# Refining a nanobody against the copper chaperone PCu(A)C

The target is the copper chaperone PCu(A)C from Sulfuriflexus.

Target sequence: MNRPFIFLALLANLLFSPLSRASELSIEDAWIREAPPVSKVQAAYMLIHNRSSDDIAITSASSPLFTRIEFHRTEMTNGLMRMLQEDTLTIPAKGEKHLQPDGTHMMLFNPQRPLKAGDKVPVTLRLGEHGNFAFEVTVKKAGDEAHHPHQHH

Starting nanobody, numbered sequentially along the chain: QVQLQESGGGLVQAGGSLRLSCAASGRTFDIFAVGWFRQAPGKEREFVATVITVLDYTVYADFVKGRFTLSRDNAKNMVYLQMNSLKPEDTAVYYCGANLFGGSVNDPRTFDYWGQGTQVTVSS

Here is the predicted structure of the unmutated complex.
């Protein structure tokens, strides 16, 4: 009766191992820049922390509210400023990556409906062997005025 | 098809200010970047400032940084260039350009559509 107990304990340990790395990411200050209703692309910015002892590669991102999400980097090459797509975004072990306009940023293509400031957008990051990480991003107004947030009519 | 029209040029004394406007029409949702360039007689068209529309991020040429400010009114499809502390060497025809397909945003050769230009003359 007590001999099968050892096998059950080993199996329970295997069931919990592979998903712990996704929980070691955290997202800070995430927002999607509001765009005119006819726009086919929007940008998102955030700070991604990796609290694990391994580099974490983000191999893709998705949202049900967009047809496609890509990572891009703004860089200077031979005096020319360009935007280049990145296939994989690596967050260093015990480190962070800041997504911002003059560096790496997230591009969200073909919104399924116009998105307004205050709207919440679910985003899923695929981390290859480390599983998936899901979080929520708020749409915010571009070019904040000095006086008032935009009022709903 | 994108159409661009500049306005707001003119004659101003050194130290003065002007605000240039660029009105965009047509398939404006395809625009990746809108830029201001200038051309003095006998010189090549020179980068001044460009906004990458999806990022709302503006790149300025070193020589105008701090004196010129690019801004937008998306509801009106307008791009503005506020030019302060103008100098005689700022005298040029100023062009608004649209880049639809990306690539470089400070190279006039990557811009697909241009306005007719507006003359800015700064007297001493």
């Amino acid at each position: 009766m007590n001999r099968p107990f050892i096998f059950l304990a080993l199996l329970a340990n295997l069931l919990f191992s592979p998903l712990s790395r996704a929980s070691e990411l955290s997202i800070e200050d995430a927002w999607i820049r509001e765009a005119p209703p006819v726009s086919k692309v929007q940008a998102a910015y955030m700070l991604i922390h990796n609290r694990s002892s391994d580099d974490i590669a983000i191999t893709s991102a998705s949202s049900p509210l967009f047809t496609r999400i890509e990572f891009h980097r703004t860089e200077m090459t031979n005096g020319l400023m360009r935007m280049l797509q990145e296939d994989t975004l690596t967050i260093p072990a015990k480190g962070e990556k800041h997504l911002q306009p003059d560096g790496t940023h997230m591009m969200l293509f073909n919104p399924q409906r116009p998105l307004k400031a205050g709207d919440k957008v679910p985003v899923t990051l695929r981390l290859g062997e480390h599983g998936n990480f899901a979080f929520e991003v708020t749409v915010k107004k571009a070019g904040d005025e000095a006086h008032h947030p935009h009022q709903h009519h | 098809q994108v159409q661009l029209q500049e306005s707001g040029g003119g004659l101003v004394q050194a130290g003065g200010s002007l605000r240039l406007s660029c009105a965009a029409s047509g398939r404006t949702f395809d625009i990746f970047a809108v830029g201001w360039f200038r051309q003095a007689p006998g010189k090549e068209r020179e980068f001044v400032a460009t906004v990458i529309t999806v990022l709302d991020y503006t790149v300025y040429a070193d020589f105008v940084k701090g004196r010129f400010t690019l801004s937008r009114d998306n509801a009106k499809n307008m791009v503005y260039l506020q030019m302060n502390s103008l100098k005689p060497e700022d005298t040029a025809v100023y062009y608004c350009g649209a880049n639809l397909f990306g690539g470089s945003v400070n190279d006039p050769r990557t811009f697909d559509y241009w306005g007719q230009g507006t003359q800015v003359t700064v007297s001493s």

Every structure and binding effect here is a computational judgment of a modelled interface, not a measurement.

## Step 1: Phe29 to Met, Val54 to Ile, Ser104 to Asn

Swapping the nanobody's Phe29 to Met in CDR1, Val54 to Ile in CDR2 and Ser104 to Asn in CDR3 is predicted to be deleterious. Neither this variant nor the starting design settles into a reliable position on the target, so contacts cannot explain the result. The starting design remains the baseline, the best so far.

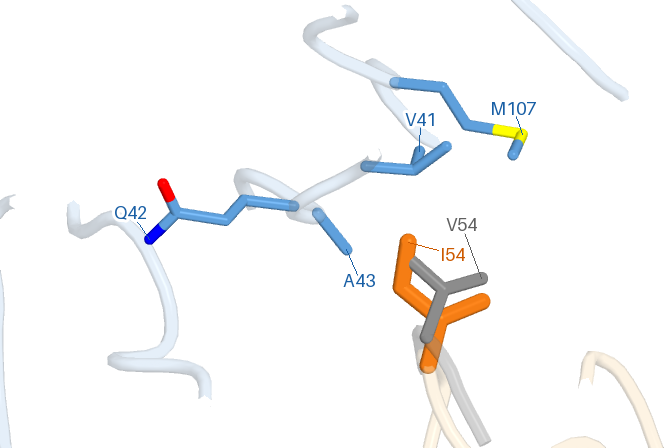
Val54 to Ile near target Val41, Gln42, Ala43 and Met107, with the old side chain gray, the new one orange and target residues blue. Dashes in these pictures mark polar contacts in a single prediction; a bond that most other predictions lack is treated as absent in the text.

## Step 2: Leu55 to Ala

With Leu55 swapped to Ala in CDR2, the nanobody is predicted to bind worse. Alanine offers much less hydrophobic surface, but both placements are too uncertain to say what is lost. Leu55 stays.

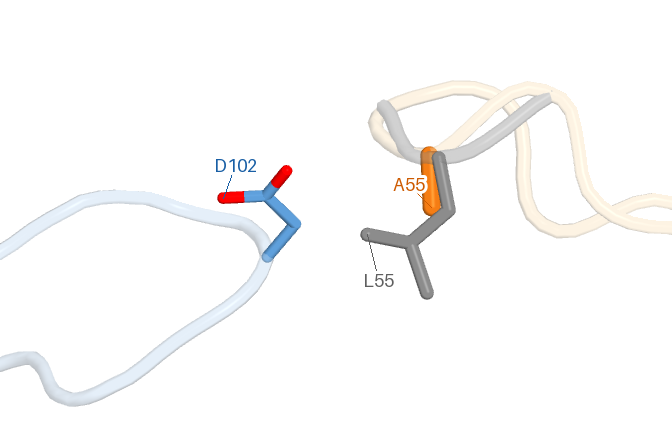
Leu55 to Ala near target Asp102, with the old binder superimposed on the new pose.

## Step 3: Phe32 to Met, Val54 to Met, Tyr57 to Gln

Phe32 to Met in CDR1, together with Val54 to Met and Tyr57 to Gln in CDR2, is predicted to be deleterious. Two aromatic rings and a compact valine give way to flexible chains. The binding position is still unresolved, leaving the cause unclear, and the baseline is unchanged.

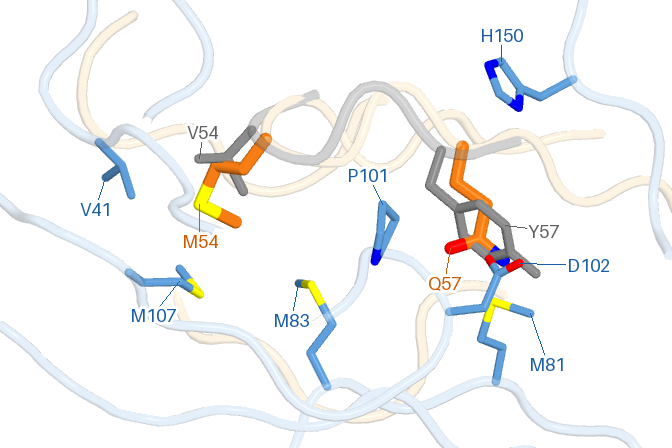
Val54 to Met and Tyr57 to Gln, with target residues including Val41, Met81, Met83, Pro101 and Asp102.

## Step 4: Ser104 to Thr

Ser104 to Thr in CDR3 is predicted to be strongly beneficial. A credible pose now emerges, in which Thr104 rests against the target's Leu80. Threonine keeps the hydroxyl and adds a methyl group, which suits a nonpolar neighbor. Its branching may also favor an extended backbone beside this target strand. The variant becomes the baseline.

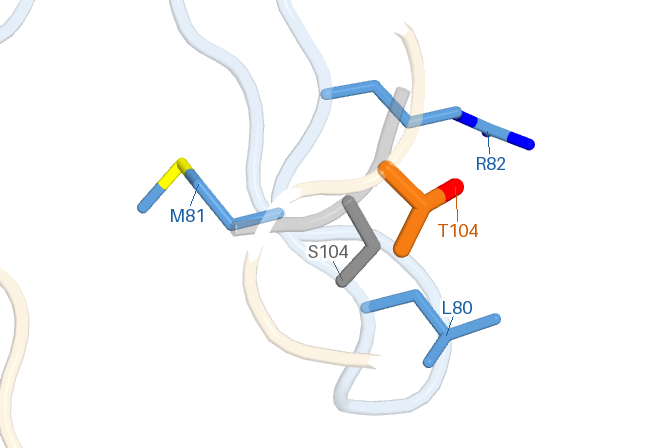
Ser104 to Thr beside target Leu80, Met81 and Arg82.

## Step 5: Tyr57 to Leu, Thr58 to Ile

Swapping Tyr57 to Leu and Thr58 to Ile in CDR2 gives a design predicted to bind better. Leu57 keeps the tyrosine's contacts with target Pro101 and Asp102 and adds Thr74. Position 58 has no consistent target contact before or after.

Elsewhere, the nanobody's Asp30 gains a salt bridge to target Lys40, and its Leu55 trades a backbone hydrogen bond to target Tyr45 for packing against that residue. The smaller leucine may let the loop reseat, though the two swaps cannot be separated. Both carry forward.

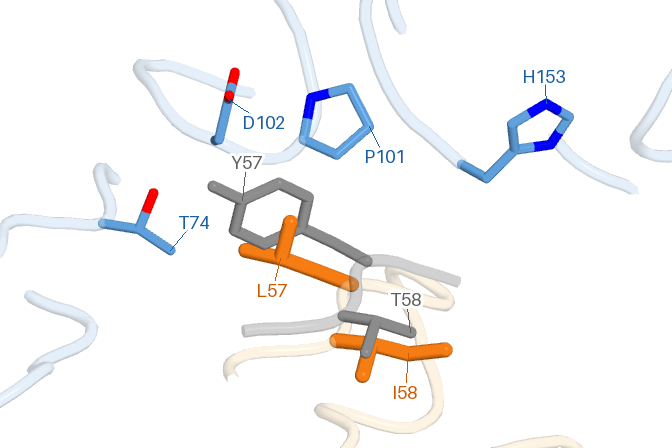
Tyr57 to Leu and Thr58 to Ile, with target Thr74, Pro101, Asp102 and His153.

## Step 6: Phe32 to Gln, Phe101 to Tyr, Gly103 to Glu

Phe32 to Gln in CDR1, with Phe101 to Tyr and Gly103 to Glu in CDR3, is predicted to be beneficial. Gly103 offered only a backbone hydrogen bond to target Met83. Glutamate keeps it, lies against target Arg82 and Leu84, and forms a salt bridge with the arginine. That charge pairing is a plausible source of the gain, although no variant isolates it.

Gln32 only grazes target Met83, where the phenylalanine had packed, and neither Phe101 nor Tyr101 steadily engages the target. The nanobody's Ile52, Val54 and Asp107 pick up target Met83, Ala43 and Leu80, respectively. Meanwhile, its Leu57 loses target Thr74 and its Thr104 loses target Leu80, so that threonine contact appears dispensable. All three swaps join the baseline.

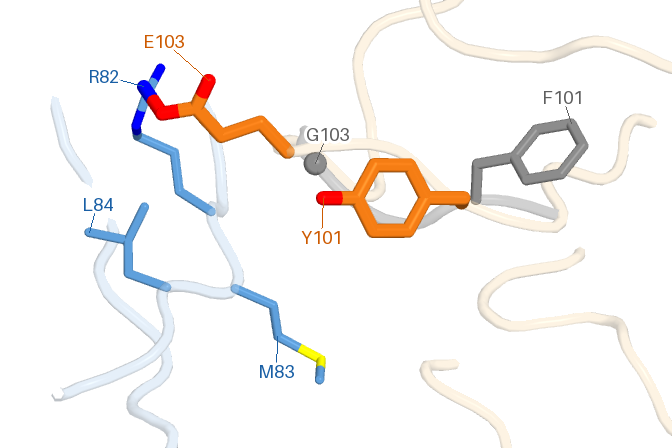
Gly103 to Glu and Phe101 to Tyr, with target Arg82, Met83 and Leu84.

## Step 7: Phe29 to Val, Asn106 to Asp

Pairing Phe29 to Val in CDR1 with Asn106 to Asp in CDR3 is predicted to be strongly deleterious, and the pose becomes unreliable. In the baseline, Phe29 lies against target Val38 and Lys40. Asn106 hydrogen-bonds to the backbone of target Gly79 and Met81 and nestles against Leu80 and Met81.

Valine has less reach than phenylalanine, while aspartate cannot donate hydrogen bonds to backbone carbonyls as an amide can. Either could matter, and neither swap is kept.

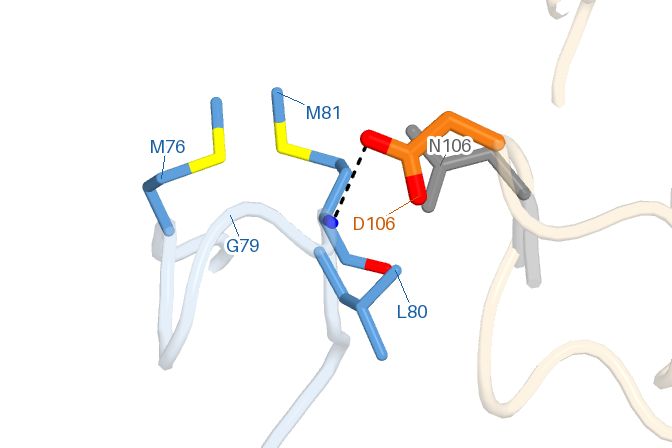
Asn106 to Asp near target Met76, Gly79, Leu80 and Met81.

## Step 8: Asp30 to Arg, Leu57 to Phe, Asn106 to Asp

The design with Asp30 to Arg in CDR1, Leu57 to Phe in CDR2 and Asn106 to Asp in CDR3 is predicted to bind much worse. It has no dependable placement. Asp30 now only brushes target Lys40 in the baseline, but arginine would bring a like charge near it. Phenylalanine adds bulk where Leu57 meets target Asp102, and the Asn106 amide is again removed. The baseline stands.

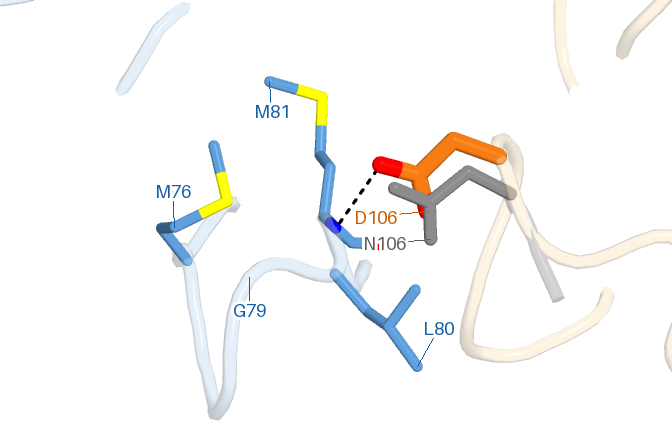
Asn106 to Asp, shown with target Met76, Gly79, Leu80 and Met81.

## Step 9: Ala33 to Val, Val34 to Met, Asp56 to Gly

Ala33 to Val and Val34 to Met in CDR1, plus Asp56 to Gly in CDR2, are together predicted to be deleterious. Val33 adds only a faint touch on target Met83, and position 34 still has no stable target contact. Gly56 gives up packing and a salt bridge with target Arg33 for a backbone hydrogen bond to target Ala146.

The nanobody's Thr53 and Leu55 gain backbone hydrogen bonds to target Arg33 and Tyr45, and its Leu57 meets target Pro101. However, its Val54, Leu55 and Asn106 lose packing against target Ala43, Tyr45 and Met81, respectively. These losses may outweigh the gains. The swaps are dropped.

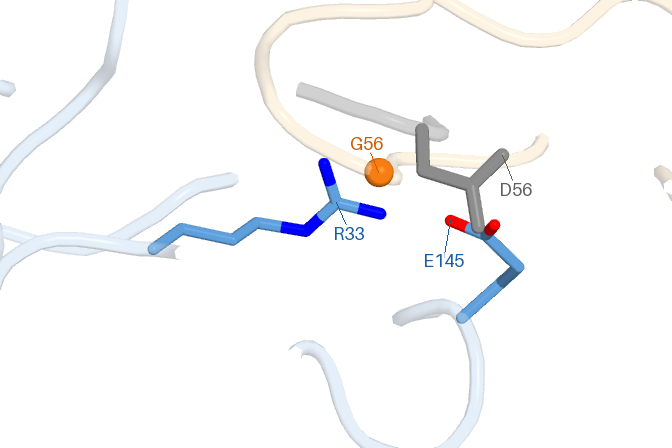
Asp56 to Gly near target Arg33 and Glu145.

## Step 10: Phe29 to Leu, Val54 to Thr

Swapping Phe29 to Leu in CDR1 and Val54 to Thr in CDR2 is predicted to make the nanobody bind worse. Leu29 holds target Val38 but loses Lys40. Thr54 retains target Val41, Gln42 and Met107 but loses Ala43. Threonine matches valine's shape while putting a hydroxyl into a largely nonpolar patch, which may be costly. Either swap could be responsible, and the baseline keeps Phe29 and Val54.

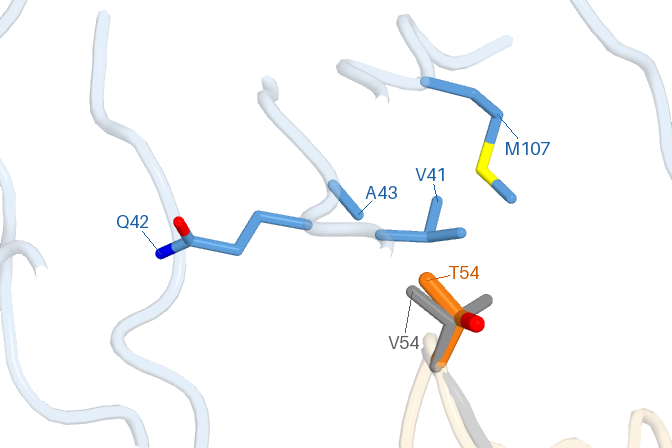
Val54 to Thr among target Val41, Gln42, Ala43 and Met107.

## Step 11: Leu55 to Met

On its own, Leu55 to Met in CDR2 is predicted to be deleterious. Leucine sits against target Tyr45 and His105. Methionine keeps His105 but leaves Tyr45 for Met83 and Pro101. Since alanine also fared worse, the site seems to prefer leucine's size and branched shape to either a smaller or a more flexible side chain. Leu55 is retained.

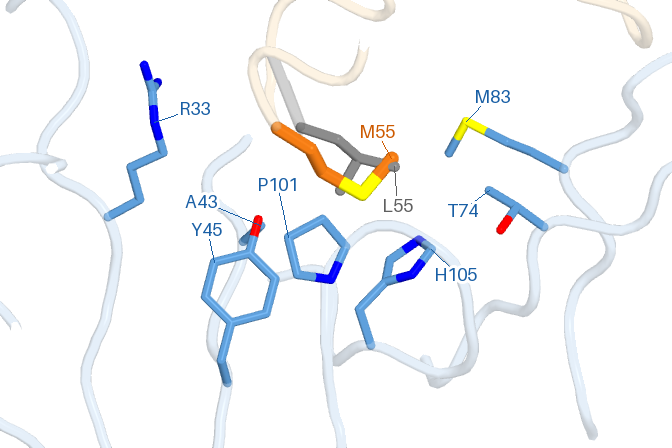
Leu55 to Met, with target residues including Tyr45, Met83, Pro101 and His105.

## Step 12: Asp107 to Glu

Lengthening Asp107 to Glu in CDR3 is predicted to be neutral. Both acids lean on target Leu80, and the extra methylene finds no new partner, suggesting some tolerance for length here. The baseline keeps Asp107.

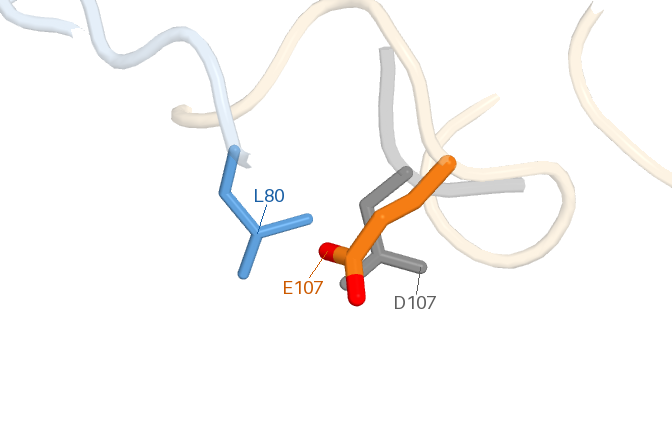
Asp107 to Glu beside target Leu80.

## Step 13: Asp56 to Asn

With Asp56 swapped to Asn in CDR2, predicted binding is about the same. Asparagine loses the salt bridge to target Arg33 but still lies against that residue. The charge therefore seems to add little, perhaps because water competes for it. This also suggests that the lost salt bridge alone does not explain step 9. Asp56 stays.

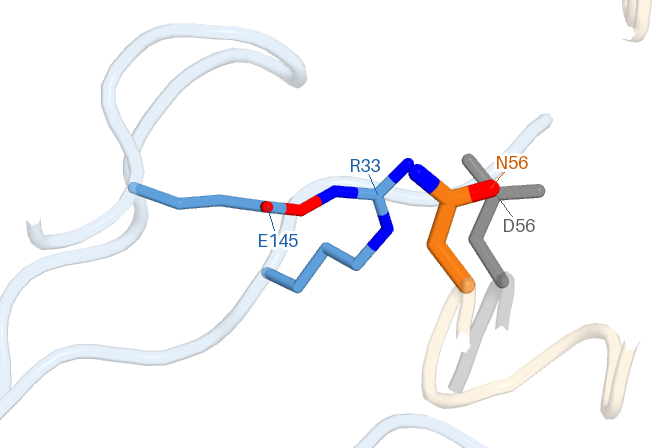
Asp56 to Asn near target Arg33 and Glu145.

## Step 14: Val59 to Gln, Glu103 to Tyr, Asn106 to Asp

Combining Val59 to Gln in CDR2 with Glu103 to Tyr and Asn106 to Asp in CDR3 is predicted to be strongly deleterious. The pose can no longer be trusted. Glutamine puts a polar group where Val59 meets target Met81, and tyrosine cannot reproduce the salt bridge to target Arg82.

All three variants carrying Asp106 lose their pose, which points to the missing amide as a likely cause, though that swap is never tested alone. The baseline is unchanged.

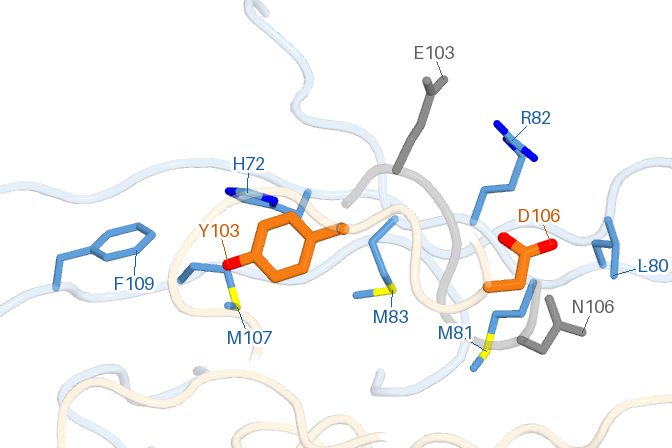
Glu103 to Tyr and Asn106 to Asp, with target residues including Leu80, Met81, Arg82 and Met83.

## Step 15: Val59 to Ala

Trimming Val59 to Ala in CDR2 yields a design predicted to bind worse. Alanine still touches target Met81, and the nanobody's Leu57 gains target Pro101, so the contacts do not readily explain the drop. Alanine may simply cover less of the methionine. Val59 is kept.

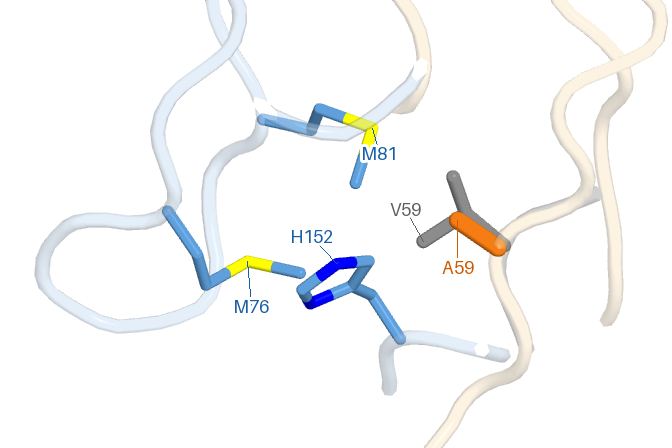
Val59 to Ala near target Met76, Met81 and His152.

## What the predictions favor

The best design comes from step 6 and carries Gln32, Leu57, Ile58, Tyr101, Glu103 and Thr104. It has a confidently modelled interface and is predicted to bind much better than the start.

Final nanobody: QVQLQESGGGLVQAGGSLRLSCAASGRTFDIQAVGWFRQAPGKEREFVATVITVLDLIVYADFVKGRFTLSRDNAKNMVYLQMNSLKPEDTAVYYCGANLYGETVNDPRTFDYWGQGTQVTVSS

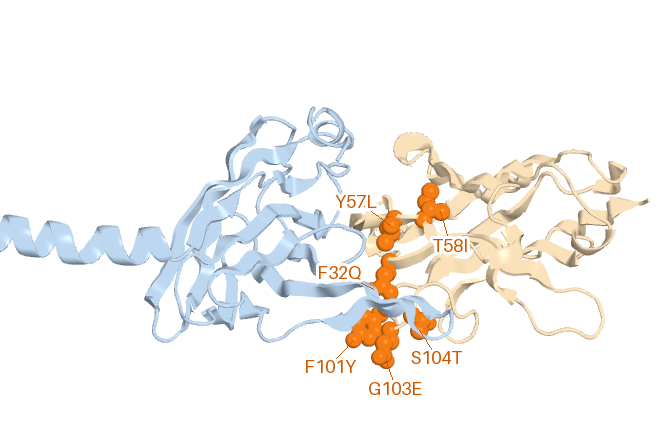
The whole final complex, with the target pale blue, the nanobody pale orange and side chains that differ from the start as orange spheres.

The predictions favor a CDR3 that runs along the target's Leu80 to Leu84 strand, with nanobody Glu103 and Val105 pairing backbone to backbone with target Met83 and Met81. They support threonine at 104, the only improvement traced to a single swap. Less directly, they support an acid at 103 facing target Arg82 and a neutral amide at 106 for the target's backbone.

In CDR2, they favor branched hydrophobic residues: Val54 against target Val41, Ala43 and Met107, Leu55 against target Tyr45 and His105, and Val59 against target Met81. Ile52 and Leu57 extend this surface, and CDR1's Phe29 covers target Val38 and Lys40. Position 56 accepts Asp or Asn, and 107 accepts Asp or Glu. Like charges remain between nanobody Arg27 and target Lys40, and between framework Arg72 and target Arg33, but relieving them is untested.

The predictions argue against Ala or Met at 55 and Ala at 59. From combined swaps only, they also caution against a smaller residue at 29, a polar one at 54 and, above all, aspartate at 106.